Biochemist: Our starting design is a nanobody against a DNA-binding LytR/AlgR family response regulator from Novosphingobium, possibly just one domain of it.

The target sequence: MIVEDEFLVALQLEDIILDCGYEVVATVPDMASCSAICDAPAVALVDLNLRDGPTGPLIAKMLSERYGTRIIYVTANSGQIGDPAETALGVVHKPFSRAAIEDAIAYALDETRTLRRPFELQQIEQVAFARVA

The starting nanobody: QVQLVESGGGLVQPGGSLRLSCAASGFTLGRYFVNWYRQVPGQGLEWVTSIFTSGSTYYADSVKGRFTVSRDNPKSTVSLQMNSLKPEDTGVYYCMALRPGYPPDIHWGQGTQVTVSS

Predicted complex (target, then binder):
């Protein structure tokens, strides 16, 4: 699944996913468009800032809670993630290469957990520092 | 009839408070992700806050610490307590109920005006 409001970026992500031999079950540009999701996505590529505001992190949490969807954030500004979805795997920074997206998706789909984390898929739990004072 | 209706808007001075309500009739709001949006004329909708079916709450940075969303599932209502209001909070406030799936289910309210002006 793709969560992206920029048409050309969404097309680029769709092209990469289809070339890997995967299916794109939905592409949504805002929260309201999520009502049309009828199949549980295994993986979602999520931008933070959408046309209805910074609702990408919220959509990620909804997909995580409702479907257990594994989340890859794709953004220019990982500092805006806040508290990550429980099933979040990491961040691919914009601008991204085709290889970065391919490697991140393969990592997210690996149910055996034998693949190494790709270099361009950065961890987010240390940045989120949810410290009790 | 399935209906979602906002109420509680009005004119308030900076630093004041308002409590908005979002009431559902003809459906069970407890199964829905409930969202508050606001709109200034000539601009798009801005997400403000959400309350999930689990009761988890999420806030835009511009309203954190000032706004509190809550739900009363037996009454099929969601409330938005708005404290320390600023002129920037002025707009039409919409509630939206969302349940992804087949068939897709989304309901919008008609909106309630909030004006923060001295």
């Amino acid at each position: 699944m793709i969560v992206e409001d920029e048409f050309l970026v969404a097309l680029q992500l769709e092209d990469i996913i289809l070339d890997c031999g995967y299916e794109v079950v939905a592409t949504v540009p805002d929260m309201a468009s999520c009502s049309a999701i009828c199949d549980a996505p295994a993986v979602a590529l999520v931008d933070l800032n959408l046309r209805d505001g910074p609702t990408g992190p919220l959509i990620a949490k909804m997909l995580s809670e409702r479907y257990g969807t594994r989340i890859i954030y794709v953004t220019a500004n990982s500092g805006q993630i806040g508290d990550p979805a429980e099933t979040a795997l990491g961040v691919v920074h914009k601008p991204f290469s085709r290889a970065a997206i391919e490697d991140a998706i393969a990592y997210a789909l690996d149910e055996t957990r034998t693949l190494r984390r790709p270099f361009e898929l950065q961890q987010i739990e240390q940045v989120a520092f949810a410290r009790v004072a | 009839q399935v209906q979602l209706v906002e109420s509680g808007g009005g004119l308030v001075q900076p630093g004041g408070s308002l409590r908005l309500s979002c009431a559902a009739s003809g459906f069970t709001l407890g199964r829905y992700f409930v969202n508050w949006y606001r709109q200034v004329p000539g601009q798009g909708l801005e997400w403000v806050t959400s309350i999930f079916t689990s009761g988890s709450t999420y806030y835009a940075d511009s309203v954190k610490g000032r706004f509190t969303v809550s739900r009363d599932n037996p009454k099929s209502t969601v409330s938005l307590q708005m404290n320390s209001l600023k002129p920037e909070d002025t707009g039409v406030y919409y509630c939206m109920a969302l349940r992804p799936g087949y068939p897709p289910d989304i309901h919008w309210g008609q909106g309630t005006q909030v004006t923060v002006s001295s």

Numbering runs sequentially along each chain, not by an antibody scheme. How does the nanobody sit?

Structural biologist: Every structure and binding effect here is computed, so these are plausible estimates rather than measurements. The binder's Phe33 in CDR1, with Phe52 and Tyr58 in CDR2, covers a helical face formed by the target's Leu58, Lys61, Met62 and Glu65. Framework residues Tyr37 and Trp47 hydrogen-bond to the target's loop residue Asp52. CDR3 lies across target residues 31 to 37 and reaches Arg66.

Biochemist: The first candidate changes proline 104 to threonine and aspartate 105 to threonine, both in CDR3. What happens?

Structural biologist: Pro104 rests against the target's Ser35 and Ala36, while Asp105 only grazes Ser35. The pair is predicted to destabilize the complex greatly, leaving no reliable placement for the nanobody. Proline may help shape the loop, but either mutation could be responsible. The starting design remains the reference, our best so far.

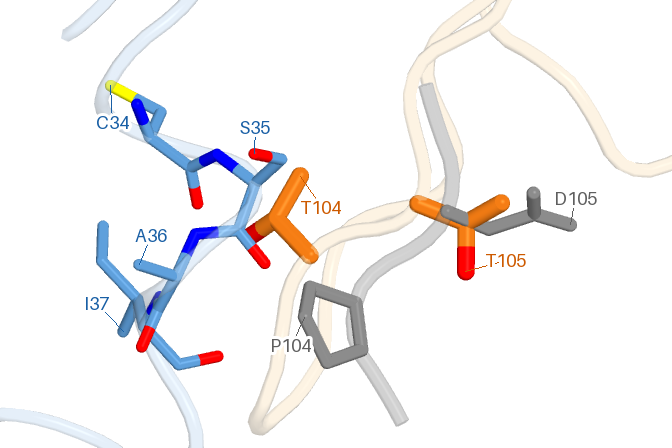
Proline 104 to threonine and aspartate 105 to threonine, overlaid on the earlier pose near target Ser35 and Ala36, with old side chains gray, new ones orange and target residues blue. Throughout, dashed lines are the polar contacts of just the one model drawn; only those that persist from model to model count as bonds in the text.

Biochemist: What about phenylalanine 33 to tyrosine with proline 100 to valine?

Structural biologist: Both original residues contact the target's Met62. Pro100, in CDR3, also meets Cys34 and hydrogen-bonds to Arg66 through backbone. This candidate is predicted to be strongly destabilizing and is dropped. Its binding arrangement is uncertain, so the contacts cannot explain why.

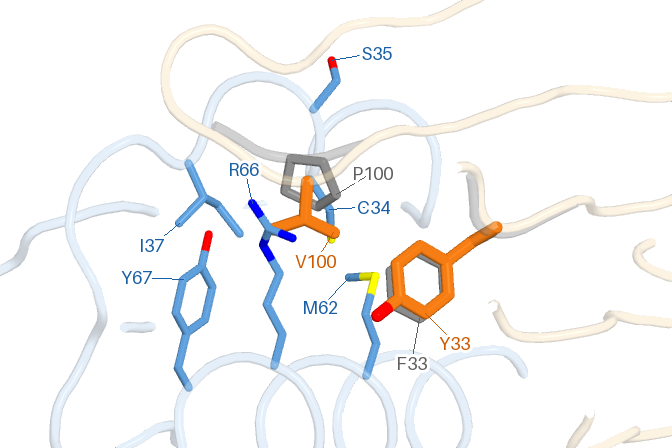
Phenylalanine 33 to tyrosine and proline 100 to valine, overlaid on the earlier pose near target Cys34, Met62 and Arg66.

Biochemist: And phenylalanine 33 to tyrosine with arginine 99 to serine?

Structural biologist: Phe33 sits against the target's Met62, and Arg99 in CDR3 lies near the similarly charged Arg66. Together the mutations are predicted to stabilize the complex. Tyr33 keeps the Met62 contact and adds a hydrogen bond to Glu65, while Ser99 hydrogen-bonds to Arg66. The added hydroxyl and the relief of charge repulsion may both help. Both mutations enter the reference.

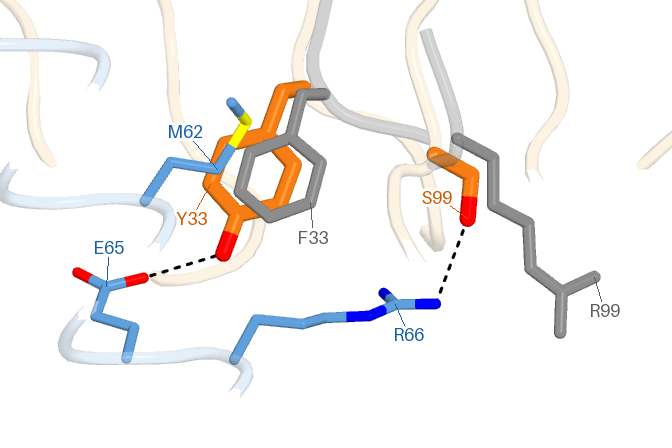
Phenylalanine 33 to tyrosine and arginine 99 to serine, beside target Met62, Glu65 and Arg66.

Biochemist: How does tyrosine 58 to phenylalanine with glycine 101 to serine compare?

Structural biologist: Tyr58 lies along the target's Leu58 and Lys61, and Gly101 in CDR3 now makes a backbone hydrogen bond to Tyr67. The prediction is a large destabilization, with no dependable pose, so neither is kept. Serine might restrict a turn that glycine allows, or the lost hydroxyl might matter.

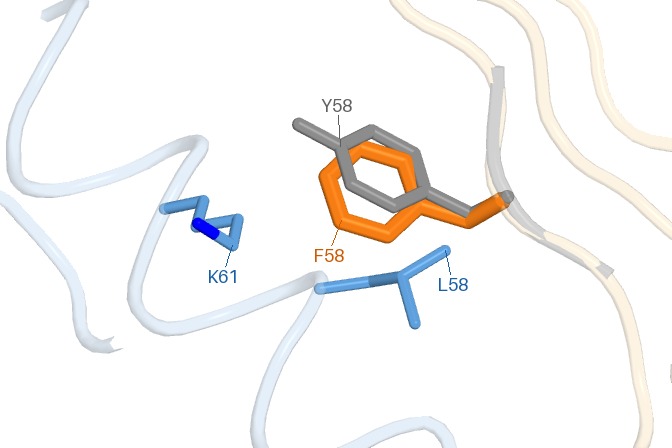
Tyrosine 58 to phenylalanine, overlaid on the earlier pose beside target Leu58 and Lys61.

Biochemist: Suppose we change tyrosine 33 to threonine and tyrosine 58 to serine.

Structural biologist: Tyr33 spans the target's Met62 and Glu65, and Tyr58 covers Leu58 and Lys61. The mutations are predicted to destabilize the complex severely, and the docking becomes uncertain. Both new residues carry hydroxyls, but probably lack the reach and surface of the rings. The reference stands.

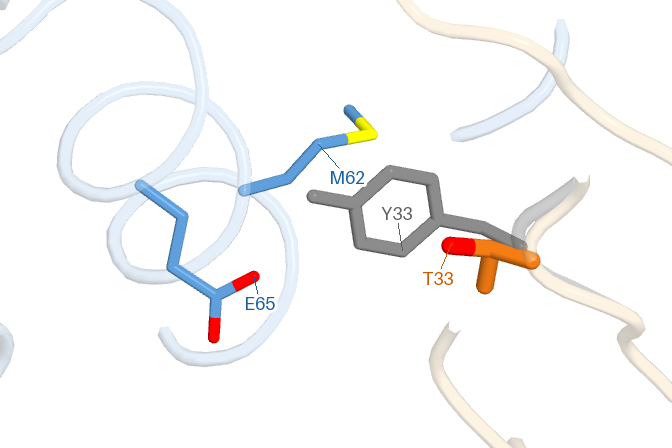
Tyrosine 33 to threonine, overlaid on the earlier pose beside target Met62 and Glu65.

Biochemist: What of tyrosine 33 to valine with tyrosine 58 to arginine?

Structural biologist: These replace the same rings, over the target's Met62 and Leu58 respectively. A large loss of stability is predicted, with no trustworthy orientation, and both tyrosines stay. Valine cannot hydrogen-bond through its side chain, and arginine would bring positive charge near the target's Lys61. Either could contribute.

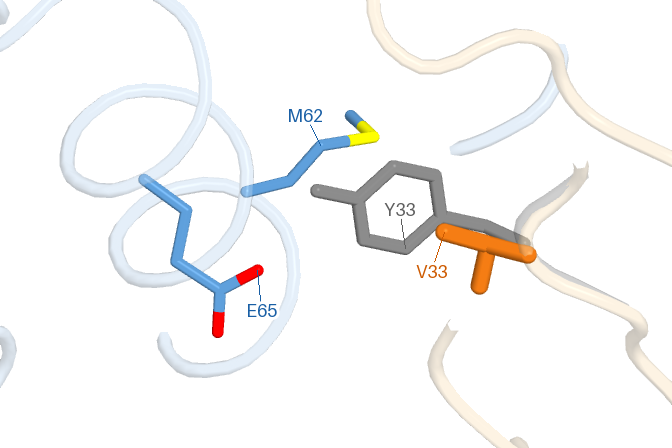
Tyrosine 33 to valine, overlaid on the earlier pose near target Met62 and Glu65.

Biochemist: And tyrosine 58 to phenylalanine alone?

Structural biologist: That removes just the hydroxyl from the ring contacting the target's Leu58 and Lys61. It is predicted to destabilize the complex greatly, leaving the pose unresolved, so Tyr58 is retained. The hydroxyl evidently matters to the prediction, although the contacts show no hydrogen bond to the target that would explain it. This mutation could also account for the earlier result with Ser101.

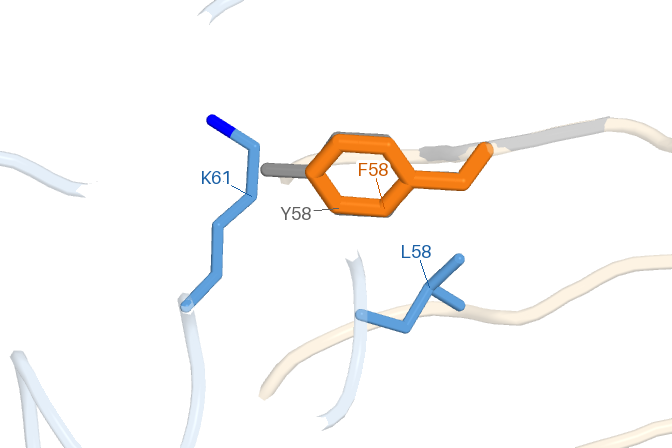
Tyrosine 58 to phenylalanine, overlaid on the earlier pose against target Leu58 and Lys61.

Biochemist: What does phenylalanine 52 to aspartate with glycine 101 to methionine do?

Structural biologist: Phe52 covers the target's Leu58, Lys61 and Met62, while Gly101 has its backbone bond to Tyr67. The complex is predicted to become far less stable, and the reference holds. Asp52 on the binder forms a salt bridge with Lys61, but Met101 only brushes Glu65 and Arg66.

Elsewhere, the binder's Tyr33 gains contact with Leu58, Tyr37 meets Met31, and Tyr58 hydrogen-bonds to Lys61. Its Met96, Leu98 and Pro100 lose contact with Ala32, Cys34 and Met62 respectively. The new interactions probably cannot repay the lost ring and loosened CDR3.

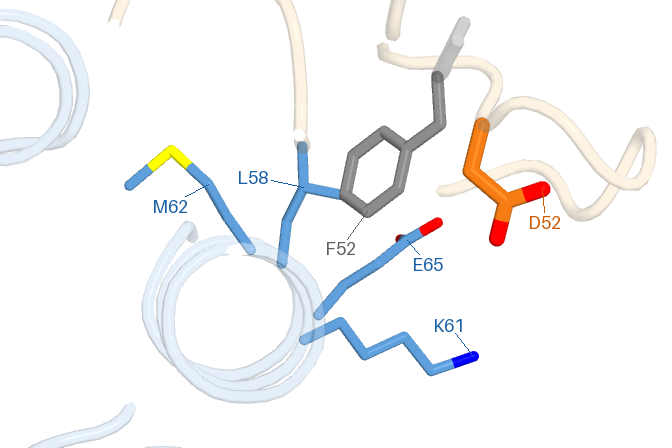
Phenylalanine 52 to aspartate, beside target Leu58, Lys61, Met62 and Glu65.

Biochemist: How about tyrosine 33 to lysine?

Structural biologist: Tyr33 leans on the target's Met62 and hydrogen-bonds to Glu65. Lysine is predicted to be heavily destabilizing and is not adopted. No convincing pose emerges. It could in principle pair with Glu65, but a flexible, charged chain is presumably a poor substitute for a ring against methionine.

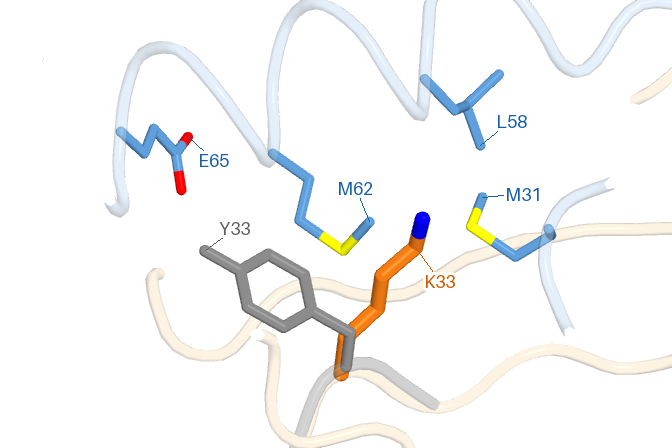
Tyrosine 33 to lysine, overlaid on the earlier pose near target Met31, Leu58, Met62 and Glu65.

Biochemist: Take tyrosine 33 to serine with asparagine 35 to serine.

Structural biologist: Tyr33 engages the target's Met62 and Glu65, whereas nearby Asn35 has only marginal contact with Met31. The pair is predicted to destabilize the complex sharply, without a reliable binding mode. Shrinking both may leave a hollow over the methionines, though their separate effects are unknown. Neither carries forward.

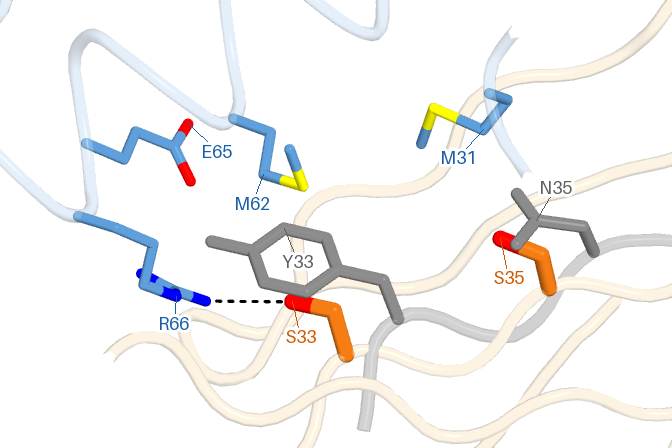
Tyrosine 33 to serine and asparagine 35 to serine, near target Met31, Met62, Glu65 and Arg66.

Biochemist: And tyrosine 33 to isoleucine?

Structural biologist: Again this replaces the residue bridging the target's Met62 and Glu65. Predicted stability falls steeply, and the nanobody's position is uncertain. Hydrophobicity alone seems insufficient. Since phenylalanine supports the starting pose, a flat aromatic ring is probably what suits this site. The reference keeps Tyr33.

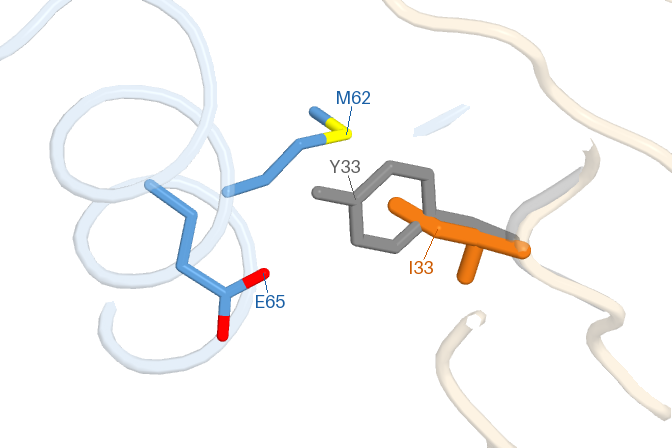
Tyrosine 33 to isoleucine, overlaid on the earlier pose beside target Met62 and Glu65.

Biochemist: What happens with serine 54 to threonine?

Structural biologist: Ser54, in CDR2, just skims the target's Glu65. The mutation is predicted to leave stability essentially unchanged. Threonine makes the same faint contact, so its extra methyl group apparently adds little. Ser54 stays.

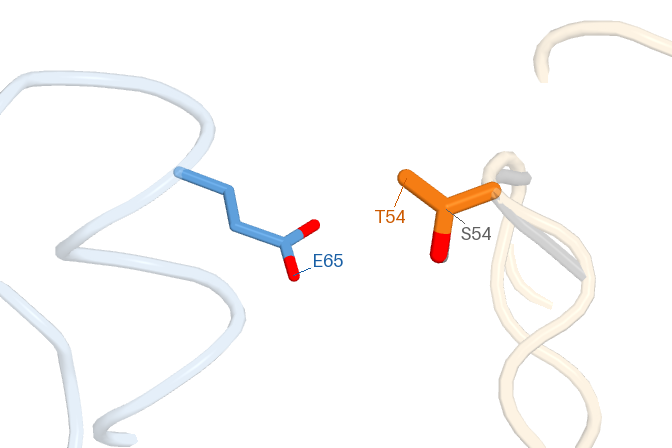
Serine 54 to threonine, near target Glu65.

Biochemist: And proline 100 to threonine?

Structural biologist: Pro100 contacts the target's Met62 and has a backbone hydrogen bond to Arg66. This mutation is predicted to stabilize the complex, and it joins the reference. Thr100 gives up the Met62 contact but makes backbone hydrogen bonds with Arg66 and Tyr67. A small polar residue may let the loop settle against that part of the helix. The earlier valine is similar in shape, but comes with Arg99 still present, so we cannot credit the hydroxyl specifically.

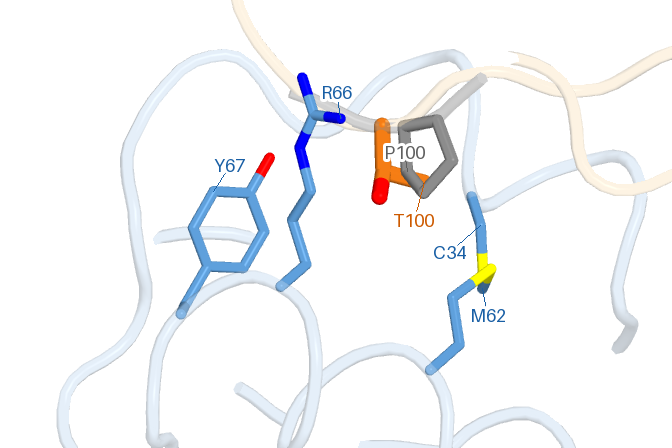
Proline 100 to threonine, near target Cys34, Met62, Arg66 and Tyr67.

Biochemist: What about serine 50 to glycine with serine 54 to tyrosine?

Structural biologist: Ser50 lightly touches the target's Met31 and Leu58, and Ser54 lies at the fringe of Glu65. Major destabilization is predicted, with no well-defined pose, so both serines remain. Glycine might loosen CDR2, or tyrosine might crowd the edge, but such faint original contacts do not settle it.

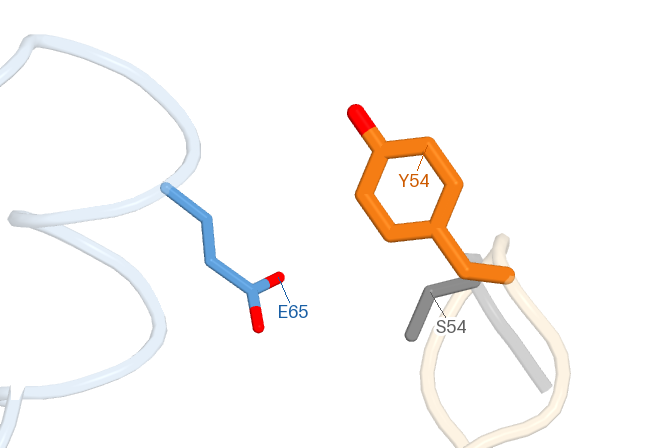
Serine 54 to tyrosine, overlaid on the earlier pose near target Glu65.

Biochemist: How does leucine 98 to valine with isoleucine 106 to leucine fare?

Structural biologist: Both are in CDR3. Leu98 contacts the target's Met31, Cys34, Ser35 and Met62, while Ile106 rests on Ala32 and Ser35. The pair is predicted to stabilize the complex and becomes the reference. Val98 retains only Ser35, and Leu106 keeps the same partners. The binder's Met96 now reaches Met31, and Ser99 gains a backbone hydrogen bond to Arg66 as Thr100 loses its own. The loop may seat better, though neither mutation can be credited alone.

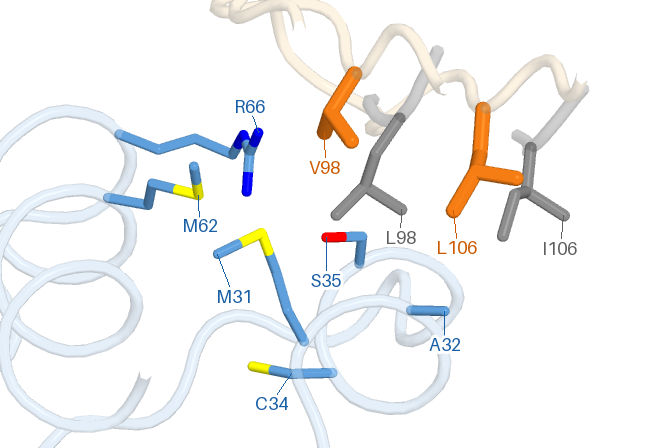
Leucine 98 to valine and isoleucine 106 to leucine, among target Met31, Ala32, Ser35, Met62 and Arg66.

Biochemist: Which design comes out best overall?

Structural biologist: That last candidate, carrying Tyr33, Val98, Ser99, Thr100 and Leu106. It is predicted to form a far more stable complex than the starting design, with a confidently modelled interface.

Its sequence: QVQLVESGGGLVQPGGSLRLSCAASGFTLGRYYVNWYRQVPGQGLEWVTSIFTSGSTYYADSVKGRFTVSRDNPKSTVSLQMNSLKPEDTGVYYCMAVSTGYPPDLHWGQGTQVTVSS

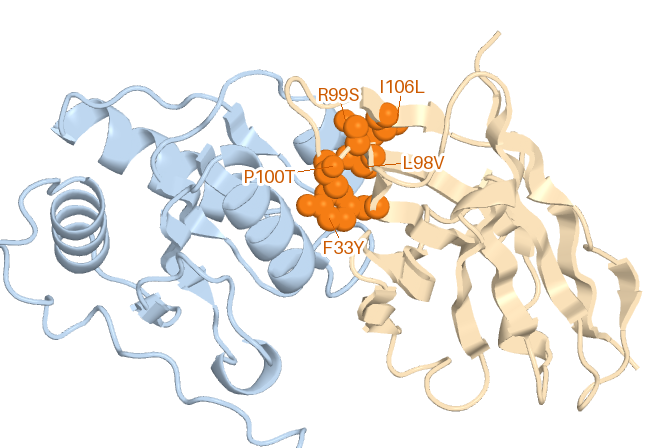
The whole final complex, with the target pale blue, the binder pale orange and side chains that differ from the start as orange spheres.

Biochemist: So what does this target want from a binder?

Structural biologist: The predictions favor aromatic cover for the target's Leu58, Lys61 and Met62, supplied by the binder's Tyr33, Phe52 and Tyr58, with Tyr33 also hydrogen-bonding to Glu65. Framework Tyr37 and Trp47 hold the target's Asp52 in the model, though neither is varied.

In CDR3, they favor nonpolar Met96, Val98, Pro104 and Leu106 over the target's Met31, Ala32 and Ser35. Small, uncharged Ser99, Thr100 and Gly101 suit the stretch by Arg66, where backbone hydrogen bonds form, and the binder's Tyr102 rests against Tyr67.

They argue against losing the ring at position 33 or the hydroxyl at 58. More tentatively, because the evidence comes from paired mutations, they disfavor trading Phe52 for a salt bridge, replacing Gly101 or Pro104, and placing positive charge beside the target's Arg66.